The target was the VWFC domain of the Drosophila dorsal-ventral patterning protein Sog: TECQFGKVLRELGSTWYADLGPPFGVMYCIKCECVAIPKKRRIVARVQCRNIKNECPPAKCDDPISLPGKCCKTCP

The starting binder was an antibody Fv: VH: QVQLVQSGAEVKKPGASVKVSCKAFGYTFTKYLIHWVRQAPGQGLEWVGWIDPKSGETNYAQKFQGRVTMTRDTSISTAYMELSRLRSDDTAVYYCARLYNGEMALDIWGQGTMVTVSS VL: DIQMTQSPSSVSASVGDRVTIACRASESTTFLLNWYQQRPGKAPQLLIYAVNNLQSGVPSRFSGSGSGTDFTLTINSLQPEDFATYYCQQFYERSFTFGGGTKLEIK

This is the structural model for those sequences.
Amino acid sequence: TECQFGKVLRELGSTWYADLGPPFGVMYCIKCECVAIPKKRRIVARVQCRNIKNECPPAKCDDPISLPGKCCKTCP
Amino acid sequence: QVQLVQSGAEVKKPGASVKVSCKAFGYTFTKYLIHWVRQAPGQGLEWVGWIDPKSGETNYAQKFQGRVTMTRDTSISTAYMELSRLRSDDTAVYYCARLYNGEMALDIWGQGTMVTVSS
Amino acid sequence: DIQMTQSPSSVSASVGDRVTIACRASESTTFLLNWYQQRPGKAPQLLIYAVNNLQSGVPSRFSGSGSGTDFTLTINSLQPEDFATYYCQQFYERSFTFGGGTKLEIK
């Protein structure tokens, strides 16, 4: 079975970053996954998305910066 | 300071039009969408639509299609919302707010513009 | 069309209480649920974005949780400045939808 995300079908176990299309673009801090969820006595496929900003490693500098296309701040 | 400053209160008769302005300060105006949200007295928040100041592209809530027009003037960092064929249930405070793309959230709000529609 | 239902519509509580406010979407949302605080006579302010992320400057007594169609805002150890109206809001297919609001009043 597959997950539907917008107009796209995604395979079980696949991951992607949410692309909201113009003018919003790609949400680089939002990681989505098509997961198998037990529902009573069957398995259903569902999209689960999470904000991965809380998973960013601590920056090793005093003034980390945000780069285009990156969720986590980096050190120059 | 990042802020949005709106035009003053308006009193209109049914059938008229109103145009509310929203001037941006302290950030690159064309980088973020402007949303319009209204609130009737004693009621909740109601989304009206958005404009992309860079392209001029708009998207309106279905109930306002045909009556609302959102525009902008990038040379003065100002967004506008015009609502036509006003009726008494359009009486509300109209807010503009900036969409911060990284969070998909309205992080900066204008002070609101009261529009009163009465005979 | 997404409908957002908030409950309760109002709640009375005392300073120091724990309060939970619910928001339910008519269709499954995936991640883009936000919470706003509105004090009387003021514009709304962003409180929480993407379900559980506190906006800068928001005290840690606020938290958000939920998934699918069911989301909550929790205020631990209520303070006098928290008496306000709270709105959930989601993004779906290029559009925003707000919940009806929950008014939090001092008991």

The site combined a hydrophobic loop (Leu20, Pro22, Pro23, Phe24, Met27) with strands carrying Phe5, Ile30 and Val47 to Asn51, beside helical Lys53. Initially, VH Leu33, Trp50, Leu99 and Met104 gathered around Phe24 with VL Phe91 and Arg94, while VL Phe31 lay against the strands.

Binder residues are marked VH or VL, unmarked ones are Sog's, and numbering is sequential along each chain. Every structure and outcome we will discuss was computed, not measured.

## Mutant 1

Leucine in place of VL Phe31, valine in place of VL Phe91 and lysine in place of VL Arg94 left computed binding about level. The binder shifted: leucine moved toward Val47, valine lost Phe24, and lysine kept the hydrogen bond to Pro22's backbone. New backbone bonds to Gly6 and Val47 may have compensated.

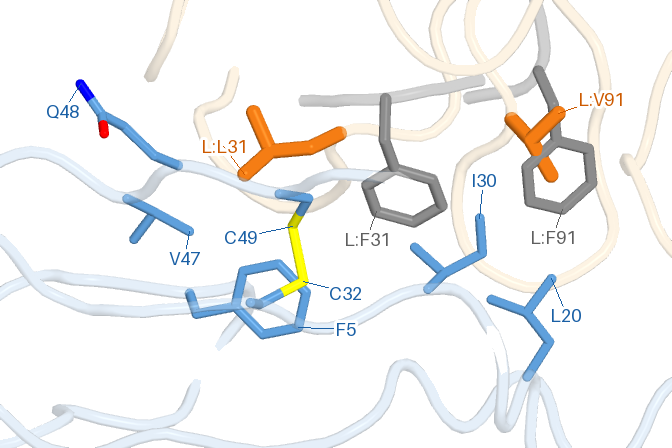
Leucine at VL 31 and valine at VL 91 near Cys49 and Leu20, with old side chains gray, new ones orange and the target blue. In every panel, a dashed line is a polar contact in that particular model; the discussion ignores those that don't recur across predictions.

## Mutant 2

Tyrosine in place of VH Met104, with isoleucine in place of VL Arg94, came out behind in the prediction. No reliable complex emerged. Methionine had fitted against Leu20, Phe24 and Met27, and isoleucine cannot reproduce arginine's side-chain hydrogen bonding, so either change could be responsible.

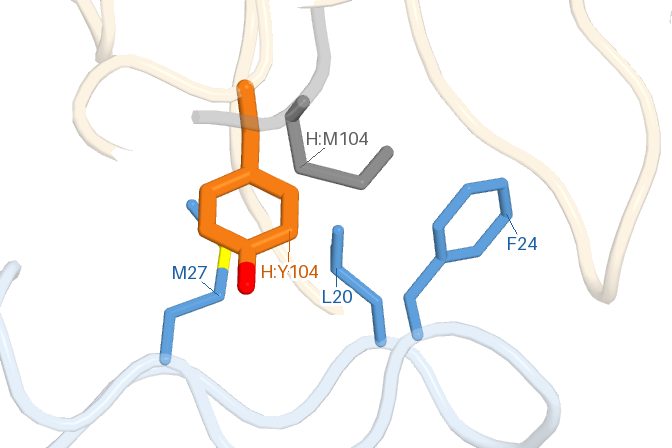
Tyrosine in place of VH Met104, with Leu20, Phe24 and Met27.

## Mutant 3

Valine in place of VL Phe31 made little predicted difference. Of the ring's broad patch, including Phe5 and Ile30, valine kept only Cys49. However, VL Leu32 picked up Ile30 and VH Glu103 formed a salt bridge with Lys53, perhaps offsetting the loss.

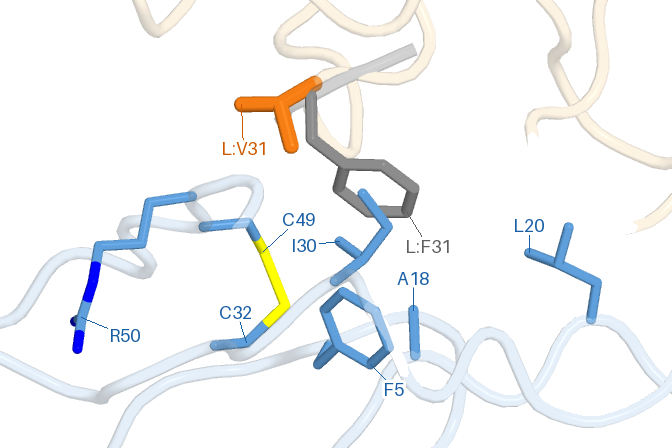
Valine in place of VL Phe31, with Phe5, Ile30 and Cys49.

## Mutant 4

Tyrosines in place of VH Asp52 and Asn101, plus methionine in place of VH Leu99, were expected to reduce affinity. Leucine had pressed against Phe24, while the other two only grazed the loop. With the new pose uncertain, the cause stayed open.

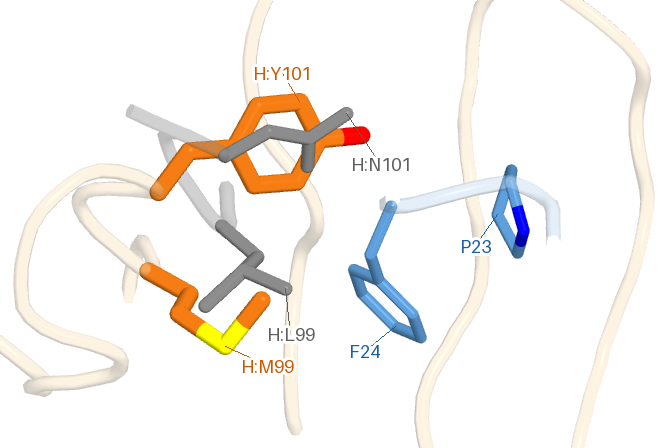
Tyrosine at VH 101 and methionine at VH 99, with Pro23 and Phe24.

## Mutant 5

With phenylalanine in place of VL Thr30 and glycine in place of VL Phe91, computed binding went down. The model could not place the binder with confidence. Glycine may have left a hollow beside Leu20 and Phe24, or loosened its own loop.

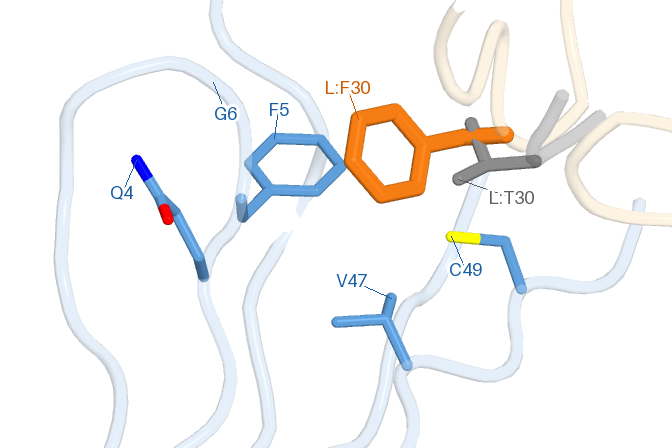
Phenylalanine in place of VL Thr30, with Phe5, Val47 and Cys49.

## Mutant 6

Serine in place of VL Asn53 was predicted to stabilize the complex. Asparagine had merely brushed Asn51, whereas serine hydrogen-bonded to it, as did the backbone of VL Ala50. VL Leu32 also gained Ile30. The shorter side chain probably let this polar patch close up, and the mutant became the current lead.

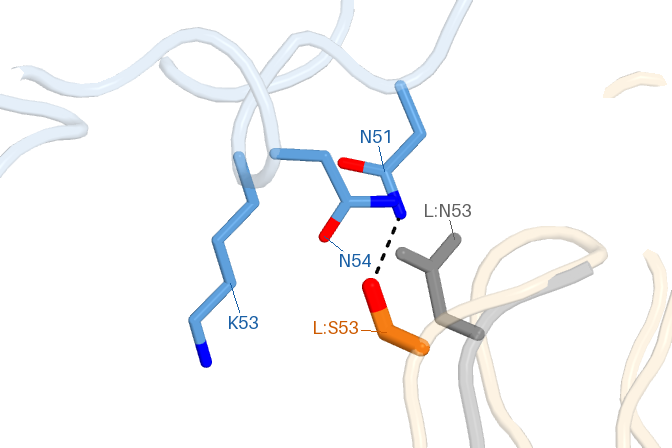
Serine in place of VL Asn53, with Asn51, Lys53 and Asn54.

## Mutant 7

Leucines in place of VH Glu57 and Asn101, with tyrosine in place of VH Met104, fell behind the current lead in the prediction. The leucines reached Pro22 and Phe24, but tyrosine lacked methionine's contact with Leu20. The binder shifted and VH Leu99 lost Phe24, suggesting that new packing came at the core's expense.

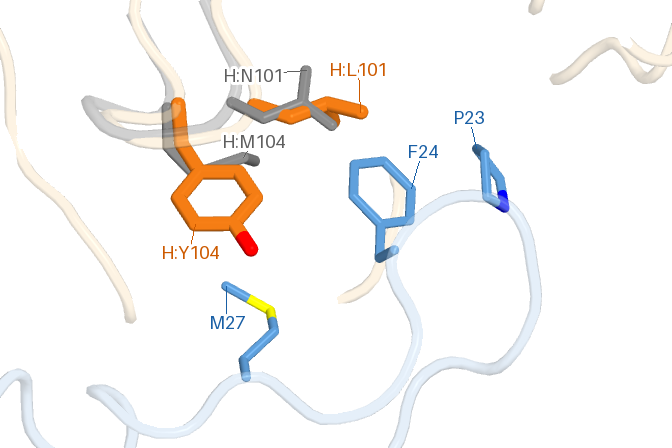
Tyrosine at VH 104 and leucine at VH 101 near Phe24 and Met27, with the old binder overlaid on the new pose.

## Mutant 8

Tyrosine in place of VH Asp52 and arginine in place of VH Asn101 probably lowered computed binding. Glancing contacts became fuller packing, tyrosine against Pro23 and arginine against Phe24, so the contacts did not explain the apparent decline.

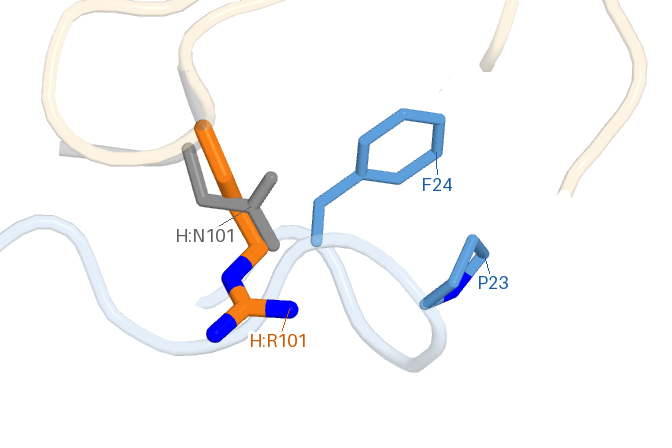
Arginine in place of VH Asn101, with Pro23 and Phe24.

## Mutant 9

Leucine in place of VH Trp50 and histidine in place of VH Gly102 made binding far less likely, by the model. No trustworthy pose remained. Tryptophan's broad ring had covered Pro23 and Phe24, which leucine may do poorly, though histidine could also have crowded the space near Met27.

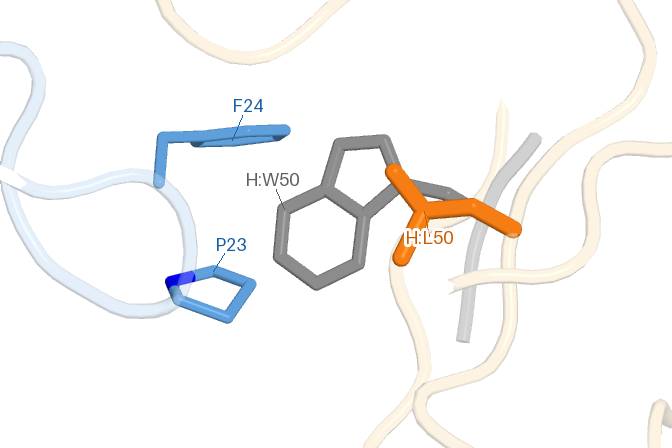
Leucine in place of VH Trp50, with Pro23 and Phe24.

## Mutant 10

Arginine in place of VH Asn101 and lysine in place of VL Arg94 left predicted affinity essentially unchanged. Lysine preserved the contacts with Pro22 and Phe24. The new arginine hydrogen-bonded to the backbone of Pro23 and Phe24, so extra bonds need not bring a net gain.

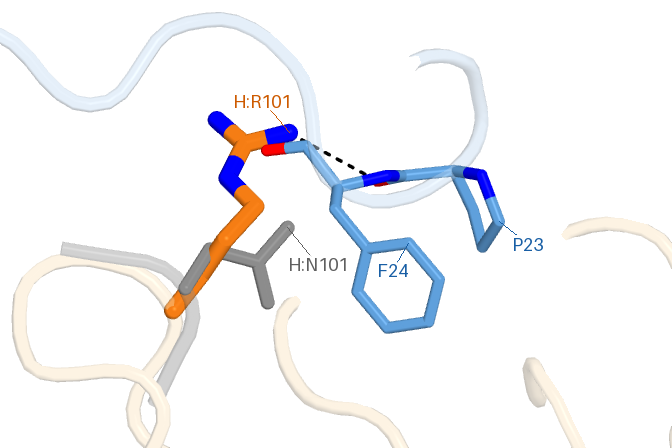
Arginine at VH 101 beside Pro23 and Phe24.

## Mutant 11

Leucine in place of VL Phe31 and arginine in place of VL Ser95 roughly tied with the current lead in the prediction. Leucine traded Ala18 and Ile30 for Arg50 and Asn51, apparently an even exchange. Arginine, like the serine before it, found no lasting partner.

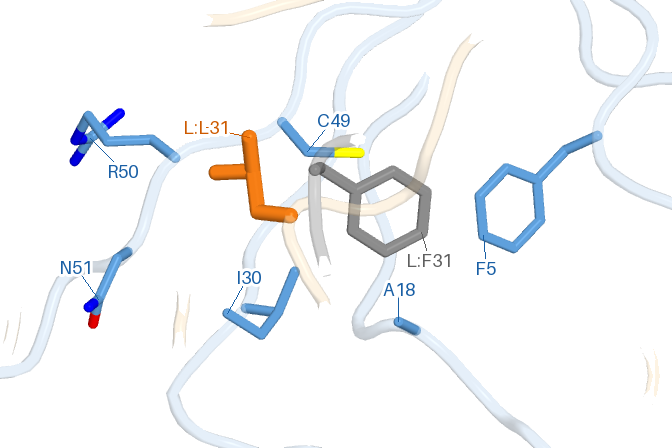
Leucine in place of VL Phe31, with Ile30, Cys49 and Asn51.

## Mutant 12

Isoleucine in place of VH Leu33, methionine in place of VH Asp52 and valine in place of VH Leu99 were expected to reduce affinity sharply. The complex was unresolved. Both leucines had touched Phe24, and side chains that branch nearer the backbone may fit there badly, although no change was tested alone.

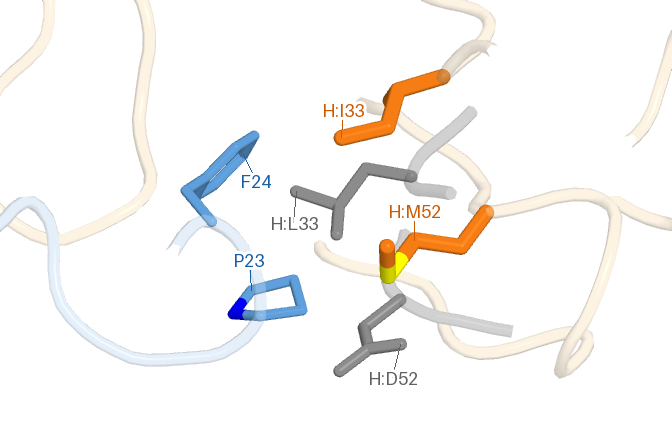
Isoleucine at VH 33 and methionine at VH 52, with Pro23 and Phe24.

## Mutant 13

Isoleucine in place of VH Asn101 and serine in place of VL Asn52 were predicted to destabilize the complex. Isoleucine gained packing against Phe24, but serine lost the hydrogen bond to Asn51, perhaps being too short to reach from this position.

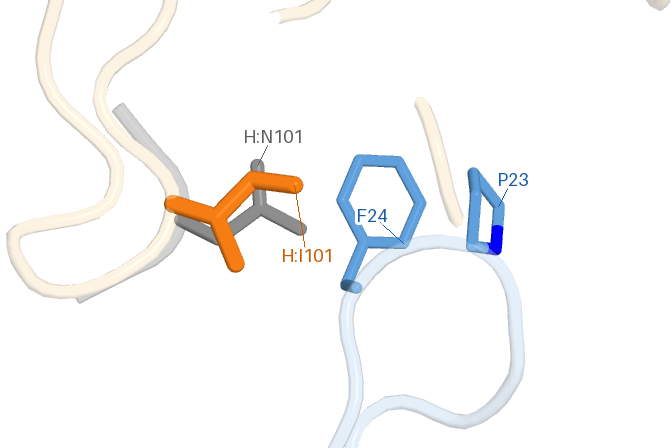
Isoleucine in place of VH Asn101, with Pro23 and Phe24.

## Mutant 14

Tyrosines in place of VH Asp52 and VL Thr30, with threonine in place of VL Phe91, came out ahead in the prediction. VL 30, previously without a steady partner, now lay against Phe5, Val47 and Cys49, a hydrophobic patch suited to a ring. VH Tyr52 met Pro23. The small threonine gave up Phe24 and most contact with Leu20, which VL Tyr92 took over. All three changes entered the current lead, their contributions unseparated.

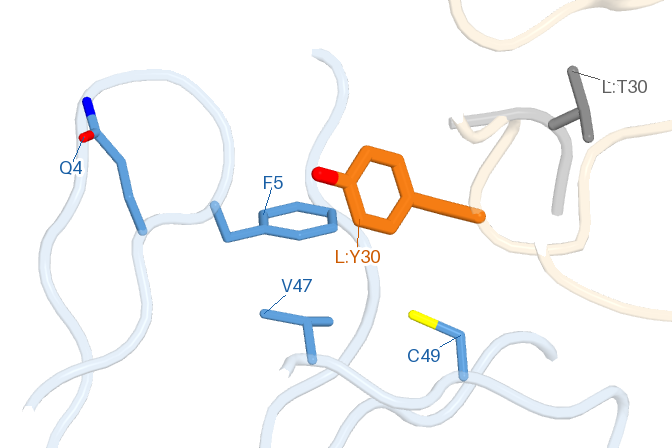
Tyrosine at VL 30 near Phe5, Val47 and Cys49, with the old binder overlaid on the new pose.

## Mutant 15

Isoleucine in place of VH Leu33, alanine in place of VL Val51 and serine in place of VL Asn52 sent computed binding far down. No dependable structure resulted. Packing against Pro23 and Phe24 and a bond to Asn51 were both at stake, and the isoleucine and serine had each appeared in a losing mutant before.

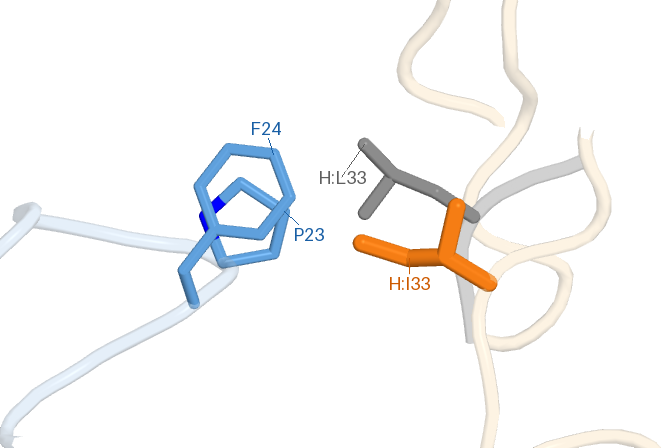
Isoleucine in place of VH Leu33, with Pro23 and Phe24.

## Mutant 16

Tryptophan in place of VL Thr91 was predicted to destabilize the complex greatly. It reached Phe24, which threonine had not, but VH Leu99 lost that residue, and VH Leu33 and Trp50 lost Pro23. The bulky ring seemingly pried the target's loop away from VH.

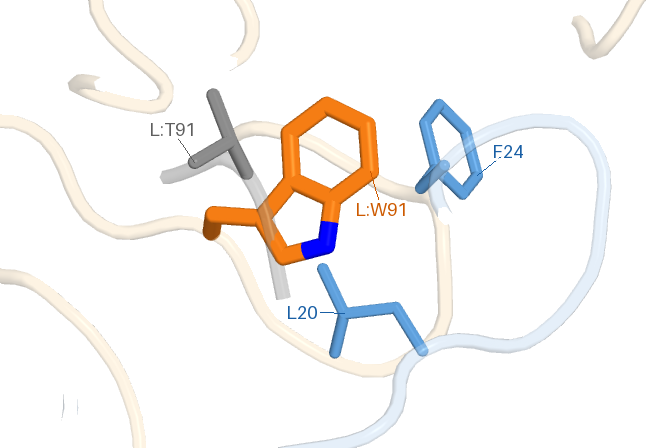
Tryptophan in place of VL Thr91, with Leu20 and Phe24.

## Mutant 17

Glutamine in place of VH Tyr52 and serine in place of VL Phe31 were expected to enhance affinity. Glutamine stayed against Pro23. Serine surrendered packing with Ile30 and Asn51 but kept Arg50 and hydrogen-bonded to Cys49's backbone, plausibly a better match for an exposed strand. Both changes joined the current lead.

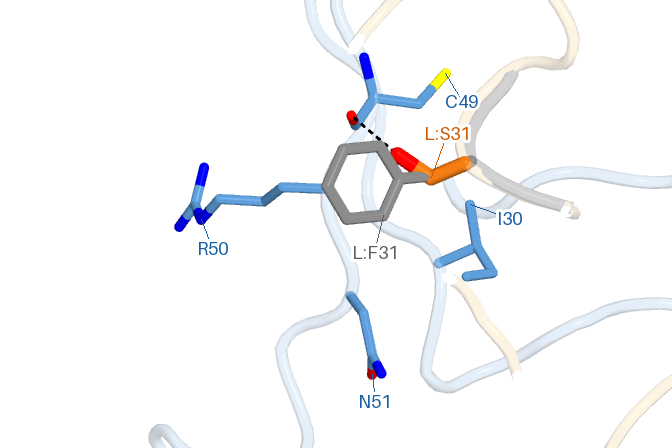
Serine in place of VL Phe31, with Ile30, Cys49 and Arg50.

## Mutant 18

With arginine in place of VH Asn101, phenylalanine in place of VL Ser31 and asparagine in place of VL Ser53, the model found binding much less likely. It offered no credible pose. The replaced residues had hydrogen-bonded to Pro23, Cys49 and Asn51, respectively, and disturbing those bonds together may have been too costly.

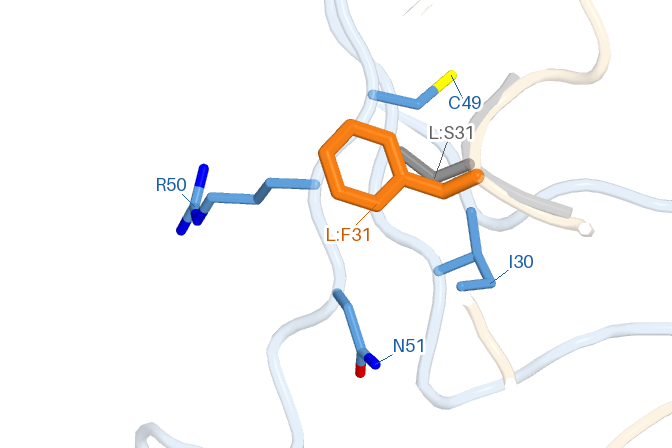
Phenylalanine in place of VL Ser31, with Cys49, Arg50 and Asn51.

## Mutant 19

Aspartates in place of VH Lys31 and VL Asn52 hardly moved computed binding and were not kept. VH 31 had no stable contact either way. VL Asp52, similar in size to asparagine, retained the hydrogen bond to Asn51.

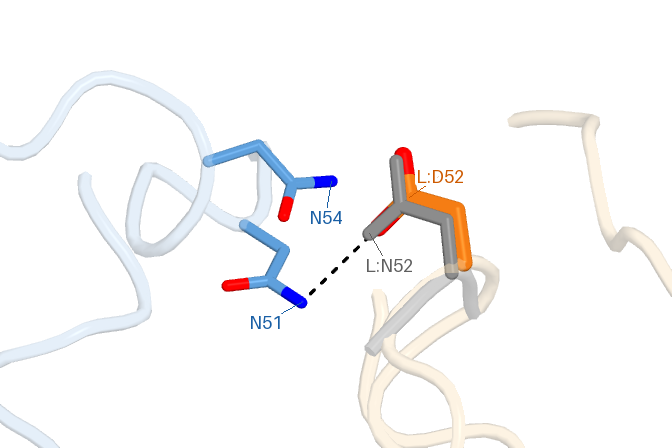
Aspartate in place of VL Asn52, with Asn51 and Asn54.

## What the predictions favored

Mutant 17 was the best overall, carrying VH Gln52 and VL Tyr30, Ser31, Ser53 and Thr91. It came out far ahead of the start in the prediction, with moderate confidence in its modeled interface.

Its sequence was: VH: QVQLVQSGAEVKKPGASVKVSCKAFGYTFTKYLIHWVRQAPGQGLEWVGWIQPKSGETNYAQKFQGRVTMTRDTSISTAYMELSRLRSDDTAVYYCARLYNGEMALDIWGQGTMVTVSS VL: DIQMTQSPSSVSASVGDRVTIACRASESTYSLLNWYQQRPGKAPQLLIYAVNSLQSGVPSRFSGSGSGTDFTLTINSLQPEDFATYYCQQTYERSFTFGGGTKLEIK

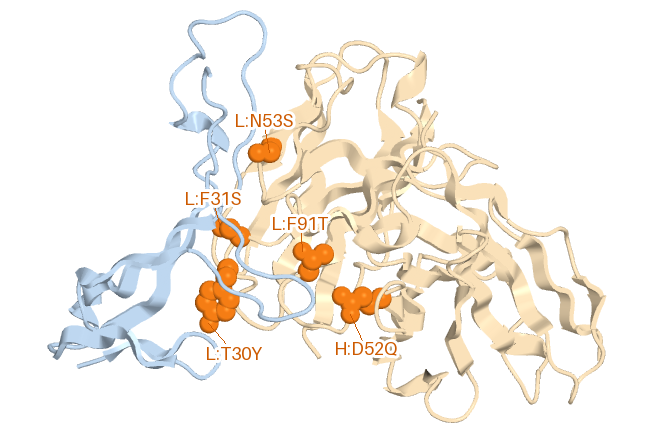
The final complex, with the target pale blue, the binder pale orange and side chains that differ from the start as orange spheres.

So what did this target want? Around Pro23 and Phe24, the predictions favored a hydrophobic cradle: tryptophan at VH 50, leucines at VH 33 and 99, and flexible methionine at VH 104. Every mutant that altered these fell behind, though always with other changes present. At the rim, glutamine at VH 52 rested on Pro23, and either arginine or lysine at VL 94 bonded to Pro22's backbone.

Along the strands, they favored tyrosine at VL 30 over the Phe5 patch, followed by compact hydrogen-bonding residues: serine at VL 31 for Cys49's backbone and, for Asn51, serine at VL 53 with asparagine or aspartate at VL 52.

They argued against tryptophan at VL 91 and, less directly, against isoleucine at VH 33 or serine at VL 52. No mutant with a larger or more hydrophobic residue at VH 101 came out ahead, and new contacts brought no predicted gain when they disturbed the cradle around Phe24.